A minibinder for a YraN family protein

The target is a YraN family protein from Corynebacterium argentoratense, and the sequence used may be a single domain of it: MGFVSARRSSSQRSATGEIAATSRAHALGRRGEDAAAALYESDGARIVARNVRYPVGEIDIVVDDRGLLIFVEVKTRSSHNYGTSEHIDARKLRCLRHAAAQWLRDAQWAGRDCRFDVVVAAPDGLTVHQGVDVYEL

The site combines a strand near the target's C-terminus, the loops around it and one face of a helix. The starting binder has 63 residues: SFTKGYTLISKSIERDEKGRIVIVLIFRKDLPAGFYNILTLIKDKYGKPPMVKIQPKRKEDEQ

In silico complex, binder last:
Amino acid sequence: MGFVSARRSSSQRSATGEIAATSRAHALGRRGEDAAAALYESDGARIVARNVRYPVGEIDIVVDDRGLLIFVEVKTRSSHNYGTSEHIDARKLRCLRHAAAQWLRDAQWAGRDCRFDVVVAAPDGLTVHQGVDVYEL
Amino acid sequence: SFTKGYTLISKSIERDEKGRIVIVLIFRKDLPAGFYNILTLIKDKYGKPPMVKIQPKRKEDEQ
């Protein structure tokens, strides 16, 4: 049995409780991304990359859905407003487009069909805006 | 479309906040351990890319 640094000291447990409380605010970001990835995987797609960063922009998740590449932006909300003003920042989408272009060059995936999705993660669930237009911003 | 394994339980025609006609489809997929998912798919008559909302629920919360 490999010994894992189990860090079960009493100070570790107090910090764990405090981390859980503060990481609820952070976890909407992290858990939202994990939930989005799981959603695509549950539909049979494969996660190719996460947290891709370039000077020109970043991609939260890159998905391969049976030959279709999907570049995903994950946004976190503390409350869910269905059908509301999910104002997708045009600057963010432009950055996503640029990062996707760089990814395609680096991955040598010429000619692949591509799609851009925005996933909004909220406490009550996920909302997926499939196929957002990143070129007419 | 994230509807694999889901069963359609409702279809309605509604108006969005701008008065445009949309089609709302509600699906259900039972999950282990007393959970289920509700998937709401909204599309317009012109085939705009759909908005999909997926909400986990607990069966004990049904009335």
């Amino acid at each position: 049995m490999g010994f894992v640094s189990a860090r079960r000291s009493s100070s570790q447990r107090s910090a764990t409780g405090e981390i859980a409380a503060t990481s609820r605010a952070h976890a909407l970001g992290r858990r939202g991304e994990d939930a989005a990835a799981a959603l695509y995987e549950s539909d049979g797609a494969r996660i190719v990359a996460r947290n891709v960063r370039y000077p020109v922009g970043e991609i939260d998740i890159v998905v391969d859905d049976r030959g279709l590449l999907i570049f995903v932006e994950v946004k976190t909300r503390s409350s869910h407003n269905y059908g509301t003003s999910e104002h997708i920042d045009a600057r963010k989408l432009r950055c996503l487009r640029h990062a996707a272009a760089q990814w395609l060059r680096d991955a040598q995936w010429a000619g692949r069909d591509c799609r851009f999705d925005v996933v909004v993660a909220a406490p009550d669930g996920l909302t997926v805006h499939q196929g957002v237009d990143v070129y007419e911003l | 479309s994230f509807t694999k394994g889901y069963t359609l339980i409702s279809k309605s025609i509604e108006r969005d906040e701008k008065g445009r006609i949309v089609i709302v489809l509600i699906f259900r997929k039972d999950l282990p351990a007393g959970f289920y998912n509700i998937l709401t798919l909204i599309k317009d008559k012109y085939g705009k890319p759909p908005m999909v909302k997926i909400q986990p629920k607990r069966k004990e919360d049904e009335q």

The binder's fourth strand pairs with the target strand through backbone hydrogen bonds, from binder Val52 to target Val128 and from binder Ile54 to target Leu126. Along this stretch, binder Pro49 rests against target Gly131, Met51 lies over target Thr127 and His129, Lys53 forms a salt bridge with target Asp124, and Ile54 meets target Leu39. From a separate loop, binder Phe2 nestles among target Leu39, Tyr40, Asp43, Val128 and Gln130. All structures and changes in binding described here are predicted, not measured.

Trial 1 combines Pro49Leu and Pro50Ile, where a binder loop enters the fourth strand. The variant's predicted grip on the target is far looser than that of the starting design. Pro49 had rested on target Gly131, while Pro50 only grazed target Val128, His129 and Gln130, and the variant cannot be placed with confidence. Proline restricts the backbone, so losing both may leave this junction too flexible.

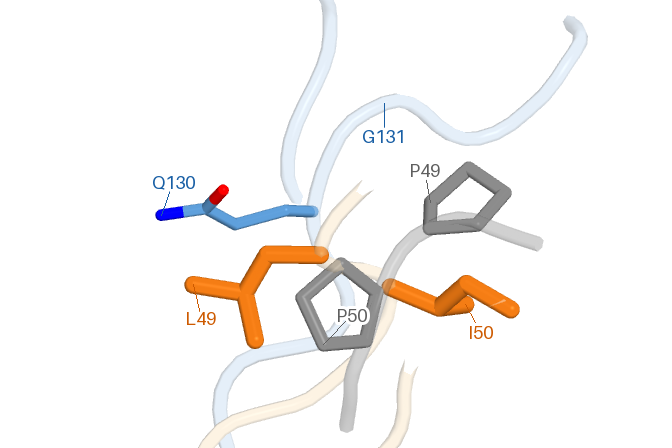
Binder substitutions Pro49Leu and Pro50Ile are shown with target Gln130 and Gly131, with old side chains in gray, new ones in orange and target residues in blue. Throughout, dashed lines are the polar contacts of just the one model drawn; a bond that most other predictions lack is treated as absent in the text.

In trial 2, Phe2Tyr and Lys53Ile are predicted to make the binder much less sticky toward the target. Tyrosine adds a hydroxyl to a ring that sat against target Leu39 and Val128, and isoleucine cannot keep the salt bridge to target Asp124. No reliable pose emerges, and either change could be responsible.

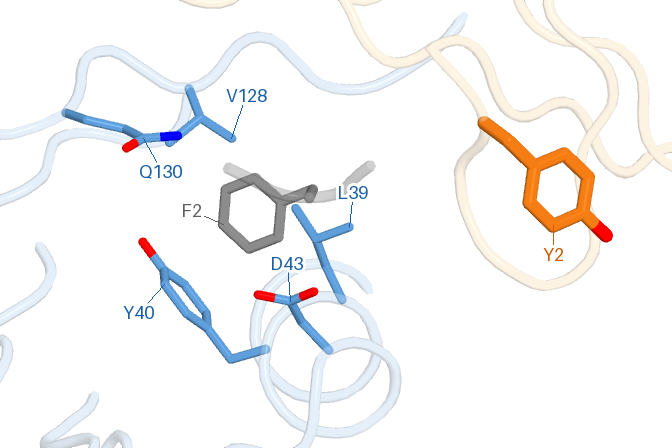
Binder Phe2Tyr is laid onto the earlier pose beside target Leu39, Tyr40, Asp43, Val128 and Gln130.

With Lys53Gln and Ile54Thr in trial 3, the binder's computed hold on the target is weaker. Glutamine lacks the charge that complemented target Asp124, and threonine offers less hydrocarbon to target Leu39. Both can still form a strand, so the loss may lie in side-chain contacts, although the variant's placement is uncertain.

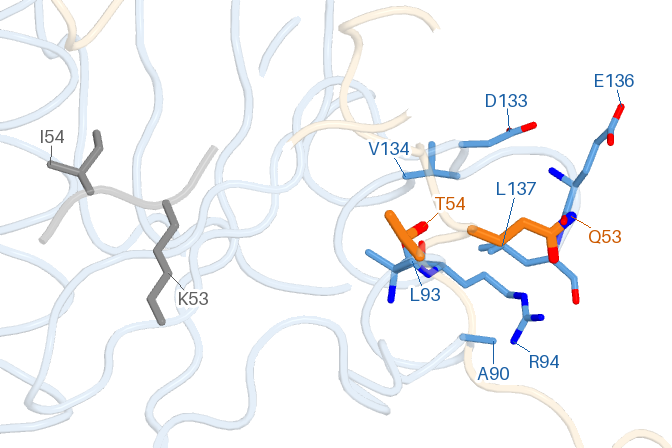
Binder Lys53Gln and Ile54Thr are laid onto the earlier pose, with target residues including Leu93, Arg94, Asp133 and Glu136.

Trial 4 pairs Phe2Tyr with Val52Ala, and the modelled grip is far looser, with no dependable pose. Binder Val52 bonded to target Val128 through its backbone, which alanine could also do, but alanine is less inclined to form a strand. That possible cost cannot be separated from the cost of a hydroxyl on the ring that faced the target helix.

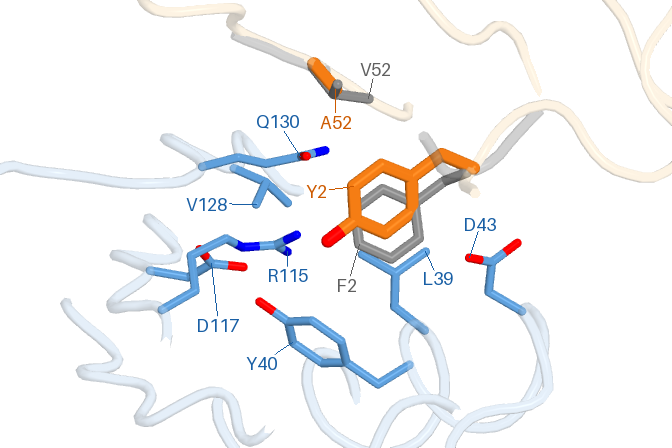
Binder Phe2Tyr and Val52Ala are laid onto the earlier pose, with target residues including Leu39, Tyr40, Asp43 and Val128.

In trial 5, the loop substitutions Phe2Ala and Glu17Gln leave the binder about as sticky as before in the prediction. The pose, however, changes. Binder Ala2 only brushes target Asp43, and Gln17 lightly touches target Glu136, whereas Glu17 had no steady contact. A different arrangement may make up for the missing ring, so this does not show that Phe2 is dispensable in the original pose. The starting design remains the running best.

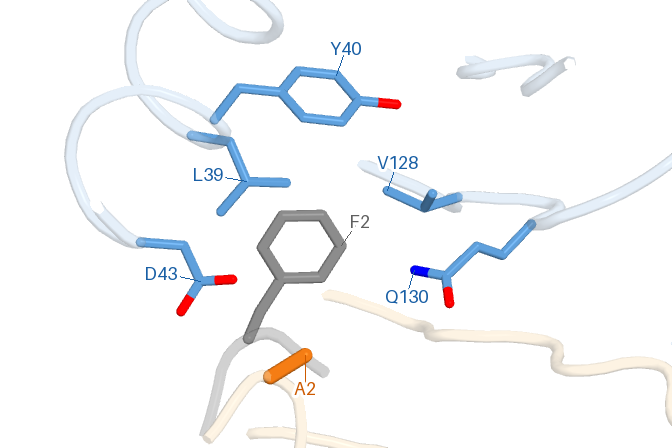
Binder Phe2Ala is shown with target Leu39, Tyr40, Asp43, Val128 and Gln130.

In the Lys4Met and Ile54Lys variant of trial 6, the predicted hold is much weaker. Binder Lys4, in a loop, had only skimmed target Asp43, whereas Ile54 lay against target Leu39. A charged side chain at that hydrophobic contact is a plausible cause, but there is no trustworthy pose to confirm it.

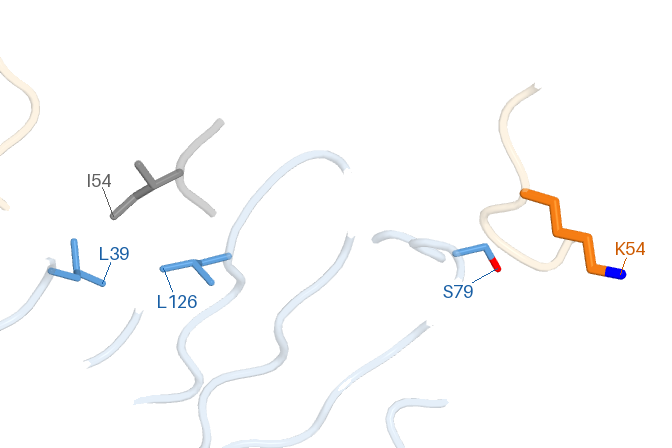
Binder Ile54Lys is laid onto the earlier pose, with target Leu39, Ser79 and Leu126.

Trial 7 brings Pro50Lys and Met51Glu into the fourth strand, and the predicted grip is tighter than before. Where binder Pro50 hardly met the target, Lys50 makes a backbone hydrogen bond with target Gln130. Glu51 lies over target Thr127 and His129, as methionine did. Proline has no backbone NH to donate, so replacing it may let the strand pairing extend. Both substitutions are carried forward in the new running best.

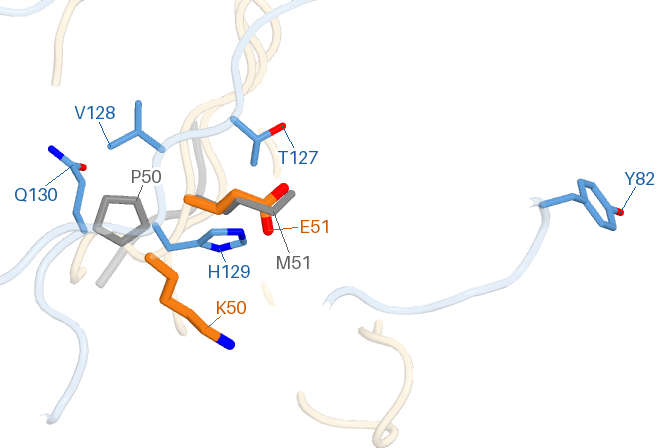
Binder Pro50Lys and Met51Glu are shown with target Tyr82, Thr127, Val128, His129 and Gln130.

In trial 8, Lys4His and Lys53Glu are computed to render the binder far less sticky than this running best, and no pose is well defined. Binder Lys4 had only a glancing contact with target Asp43, but Lys53 was paired with target Asp124. Glutamate there would set one negative charge beside another, which probably contributes to the loss.

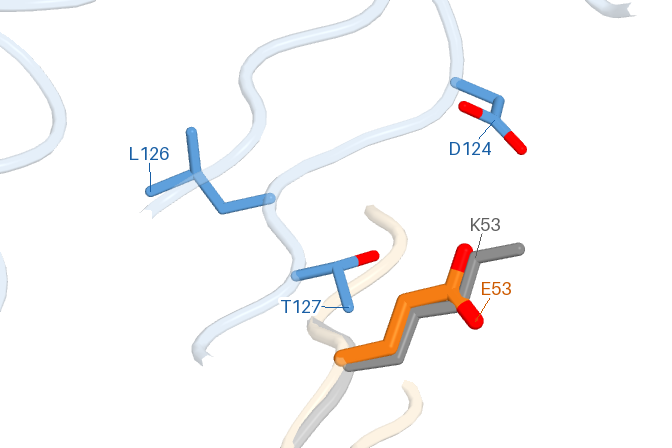
Binder Lys53Glu is laid onto the earlier pose, with target Asp124, Leu126 and Thr127.

With Phe2Val and Lys50His in trial 9, the expected hold is much weaker and the placement uncertain. Histidine could in principle keep the backbone bond to target Gln130, while valine seems too short to span target Leu39, Tyr40, Asp43 and Val128 as the ring did. Lost packing is a reasonable explanation, though neither change is tested alone.

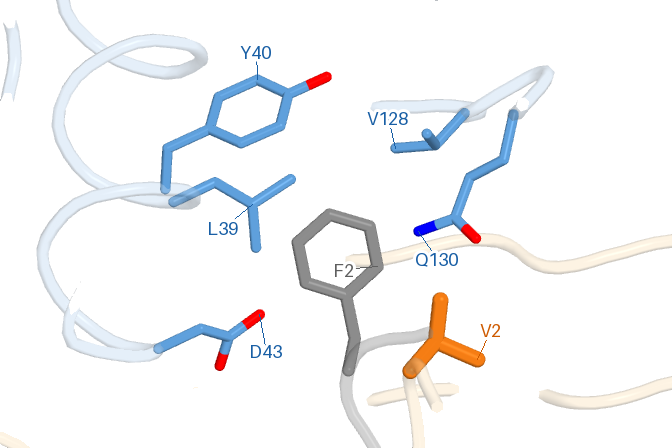
Binder Phe2Val is shown with target Leu39, Tyr40, Asp43, Val128 and Gln130.

Trial 10 places Ile23Thr in the binder's second strand and Phe35Met in its third. The modelled grip is tighter than before. Neither position makes steady contact with the target before or after, so the contacts do not explain the gain, which may arise within the binder's own fold. Both substitutions join the running best.

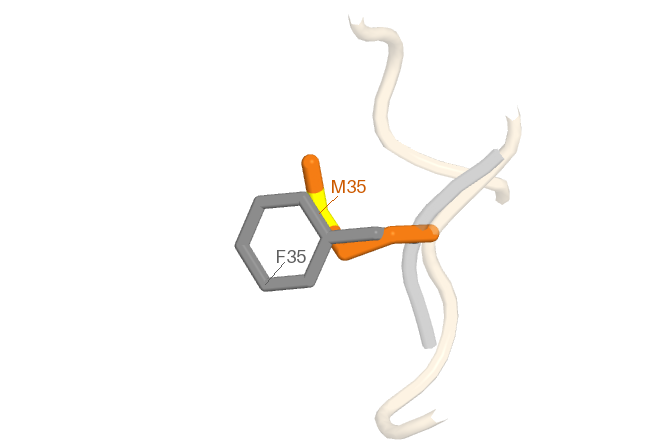
Binder Phe35Met is shown, with no target residue near enough to be drawn.

In trial 11, Phe2Arg and Lys53Leu make the binder far less sticky in the prediction, with no reliable pose. In the running best, binder Phe2 packs against the target helix and Val128 and also makes a backbone hydrogen bond to target Asp43. Arginine might seem a partner for that aspartate, but it would bring charge to a largely hydrophobic patch, while leucine gives up the salt bridge to target Asp124.

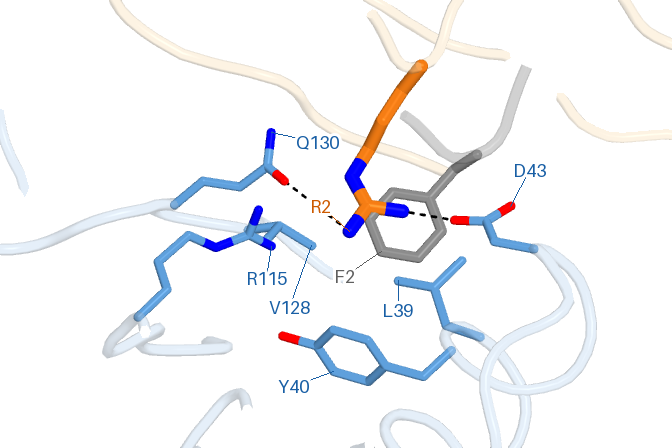
Binder Phe2Arg is shown with target Leu39, Tyr40, Asp43, Arg115, Val128 and Gln130.

Trial 12 restores two starting residues through Lys50Pro and Glu51Met, and the computed hold is much weaker. The backbone bond to target Gln130 disappears and the binder adopts a different pose. Pro50 now rests on target Gly131, and position 51 leaves target Thr127 and His129 for target Leu68 and Asp113. This fits the idea that proline interrupts the strand pairing.

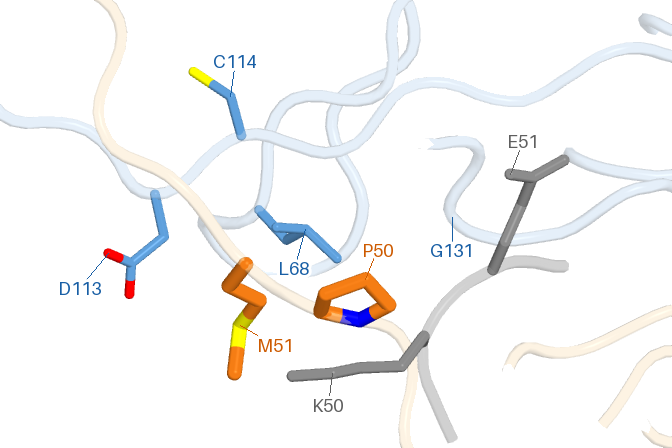
Binder Lys50Pro and Glu51Met are shown with target Leu68, Asp113, Cys114 and Gly131, with the old binder laid onto the new pose.

Trial 13 combines Tyr46Phe with Glu51Met, and the predicted grip is about the same as before. Binder position 46, in a loop, has no steady target contact with either ring, and Met51 covers target Thr127 and His129 as glutamate did. Since methionine is tolerated here with Lys50 in place, position 50 is the likelier source of the changes in trials 7 and 12. Neither substitution is kept.

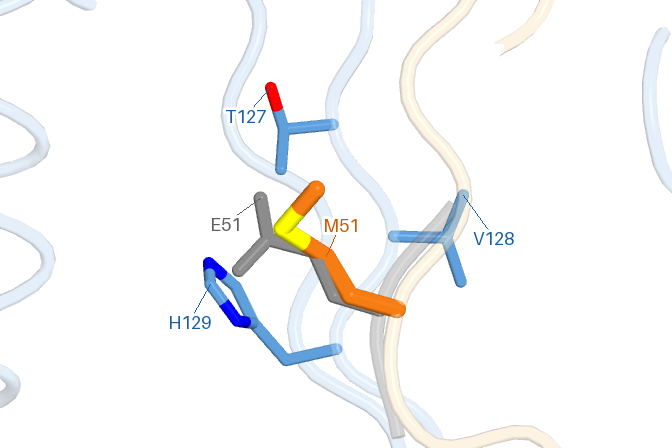
Binder Glu51Met is shown with target Thr127, Val128 and His129.

In trial 14, Phe2Lys and Val52Met are expected to leave the binder much less sticky, and its position on the target is unresolved. Lysine replaces the ring that lay against target Leu39 and Tyr40 with a flexible, charged chain. Methionine removes a beta-branched residue opposite target Val128. The helix contact, the strand pairing or both may suffer.

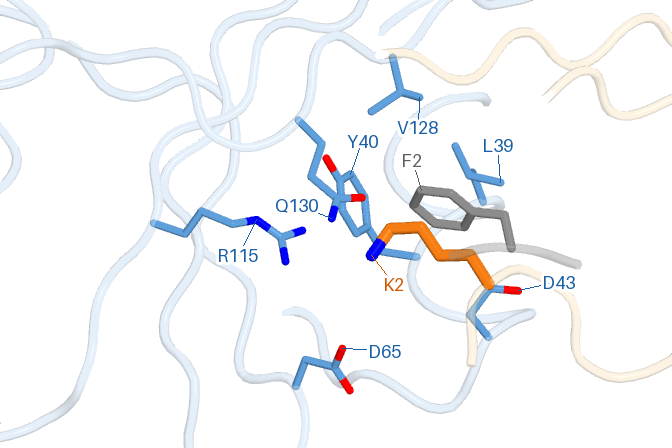
Binder Phe2Lys is shown with target residues including Leu39, Tyr40, Asp43 and Val128.

In the Glu51Phe and Ile54Asn variant of trial 15, the modelled hold is far weaker. Phenylalanine would put a bulky ring over target Thr127 and His129. Asparagine is polar and a poor strand former, and seems ill suited to replace isoleucine beside target Leu39 and Leu126. Without a dependable pose, both explanations remain tentative.

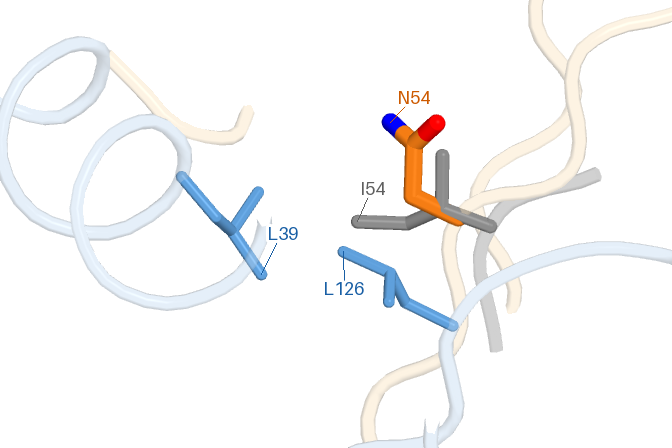
Binder Ile54Asn is laid onto the earlier pose, with target Leu39 and Leu126.

Trial 16 places Val22Ile in the binder's second strand and Ala33Asp in a loop. The predicted grip is tighter than before. Neither position touches the target steadily in either design, so the contacts offer no explanation. Isoleucine may improve packing within the binder, or aspartate may suit the loop. Both substitutions are kept.

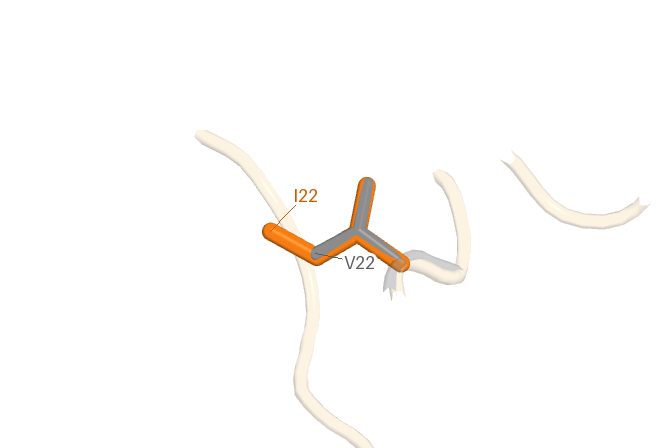
Binder Val22Ile is shown with the old binder laid onto the new pose and no target residue near enough to be drawn.

The best design overall carries Val22Ile, Ile23Thr, Ala33Asp, Phe35Met, Pro50Lys and Met51Glu. It is predicted to bind far better than the starting design, and its interface is modelled with confidence. Its sequence is: SFTKGYTLISKSIERDEKGRIITVLIFRKDLPDGMYNILTLIKDKYGKPKEVKIQPKRKEDEQ

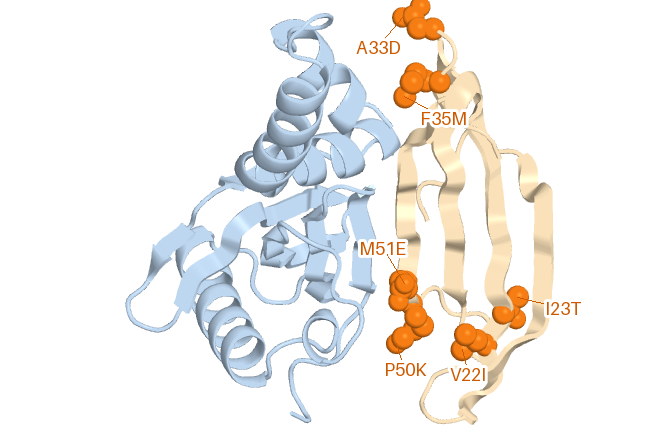
The whole final complex is shown with the target in pale blue, the binder in pale orange and the side chains that differ from the start as orange spheres.

Against this target, the predictions favor a binder strand that pairs with the target's own, with binder positions 50, 52 and 54 bonding through the backbone to target Gln130, Val128 and Leu126, respectively. Position 50 appears to need a backbone free to hydrogen-bond, which lysine supplies and proline does not. Position 51 accepts glutamate or methionine over target Thr127 and His129. The favored strand keeps beta-branched valine at 52, hydrophobic isoleucine at 54 against target Leu39, and positively charged lysine at 53, which pairs with target Asp124 and in the final design also rests on target Tyr82. Beside the strand, binder Phe2 supplies a nonpolar ring for target Leu39, Tyr40, Asp43 and Val128.

The predictions disfavor variants that lose the positive charge at binder position 53, make 54 polar, replace Val52, or put tyrosine, valine or a basic residue at 2, where alanine breaks even only in a different pose. Replacing Pro49 and Pro50 together with aliphatic residues also fares poorly. Because every trial changes two residues, these preferences for single positions are inferences. Predicted binding also improves through paired substitutions at positions with no steady target contact, so the rest of the binder's fold deserves attention along with the interface.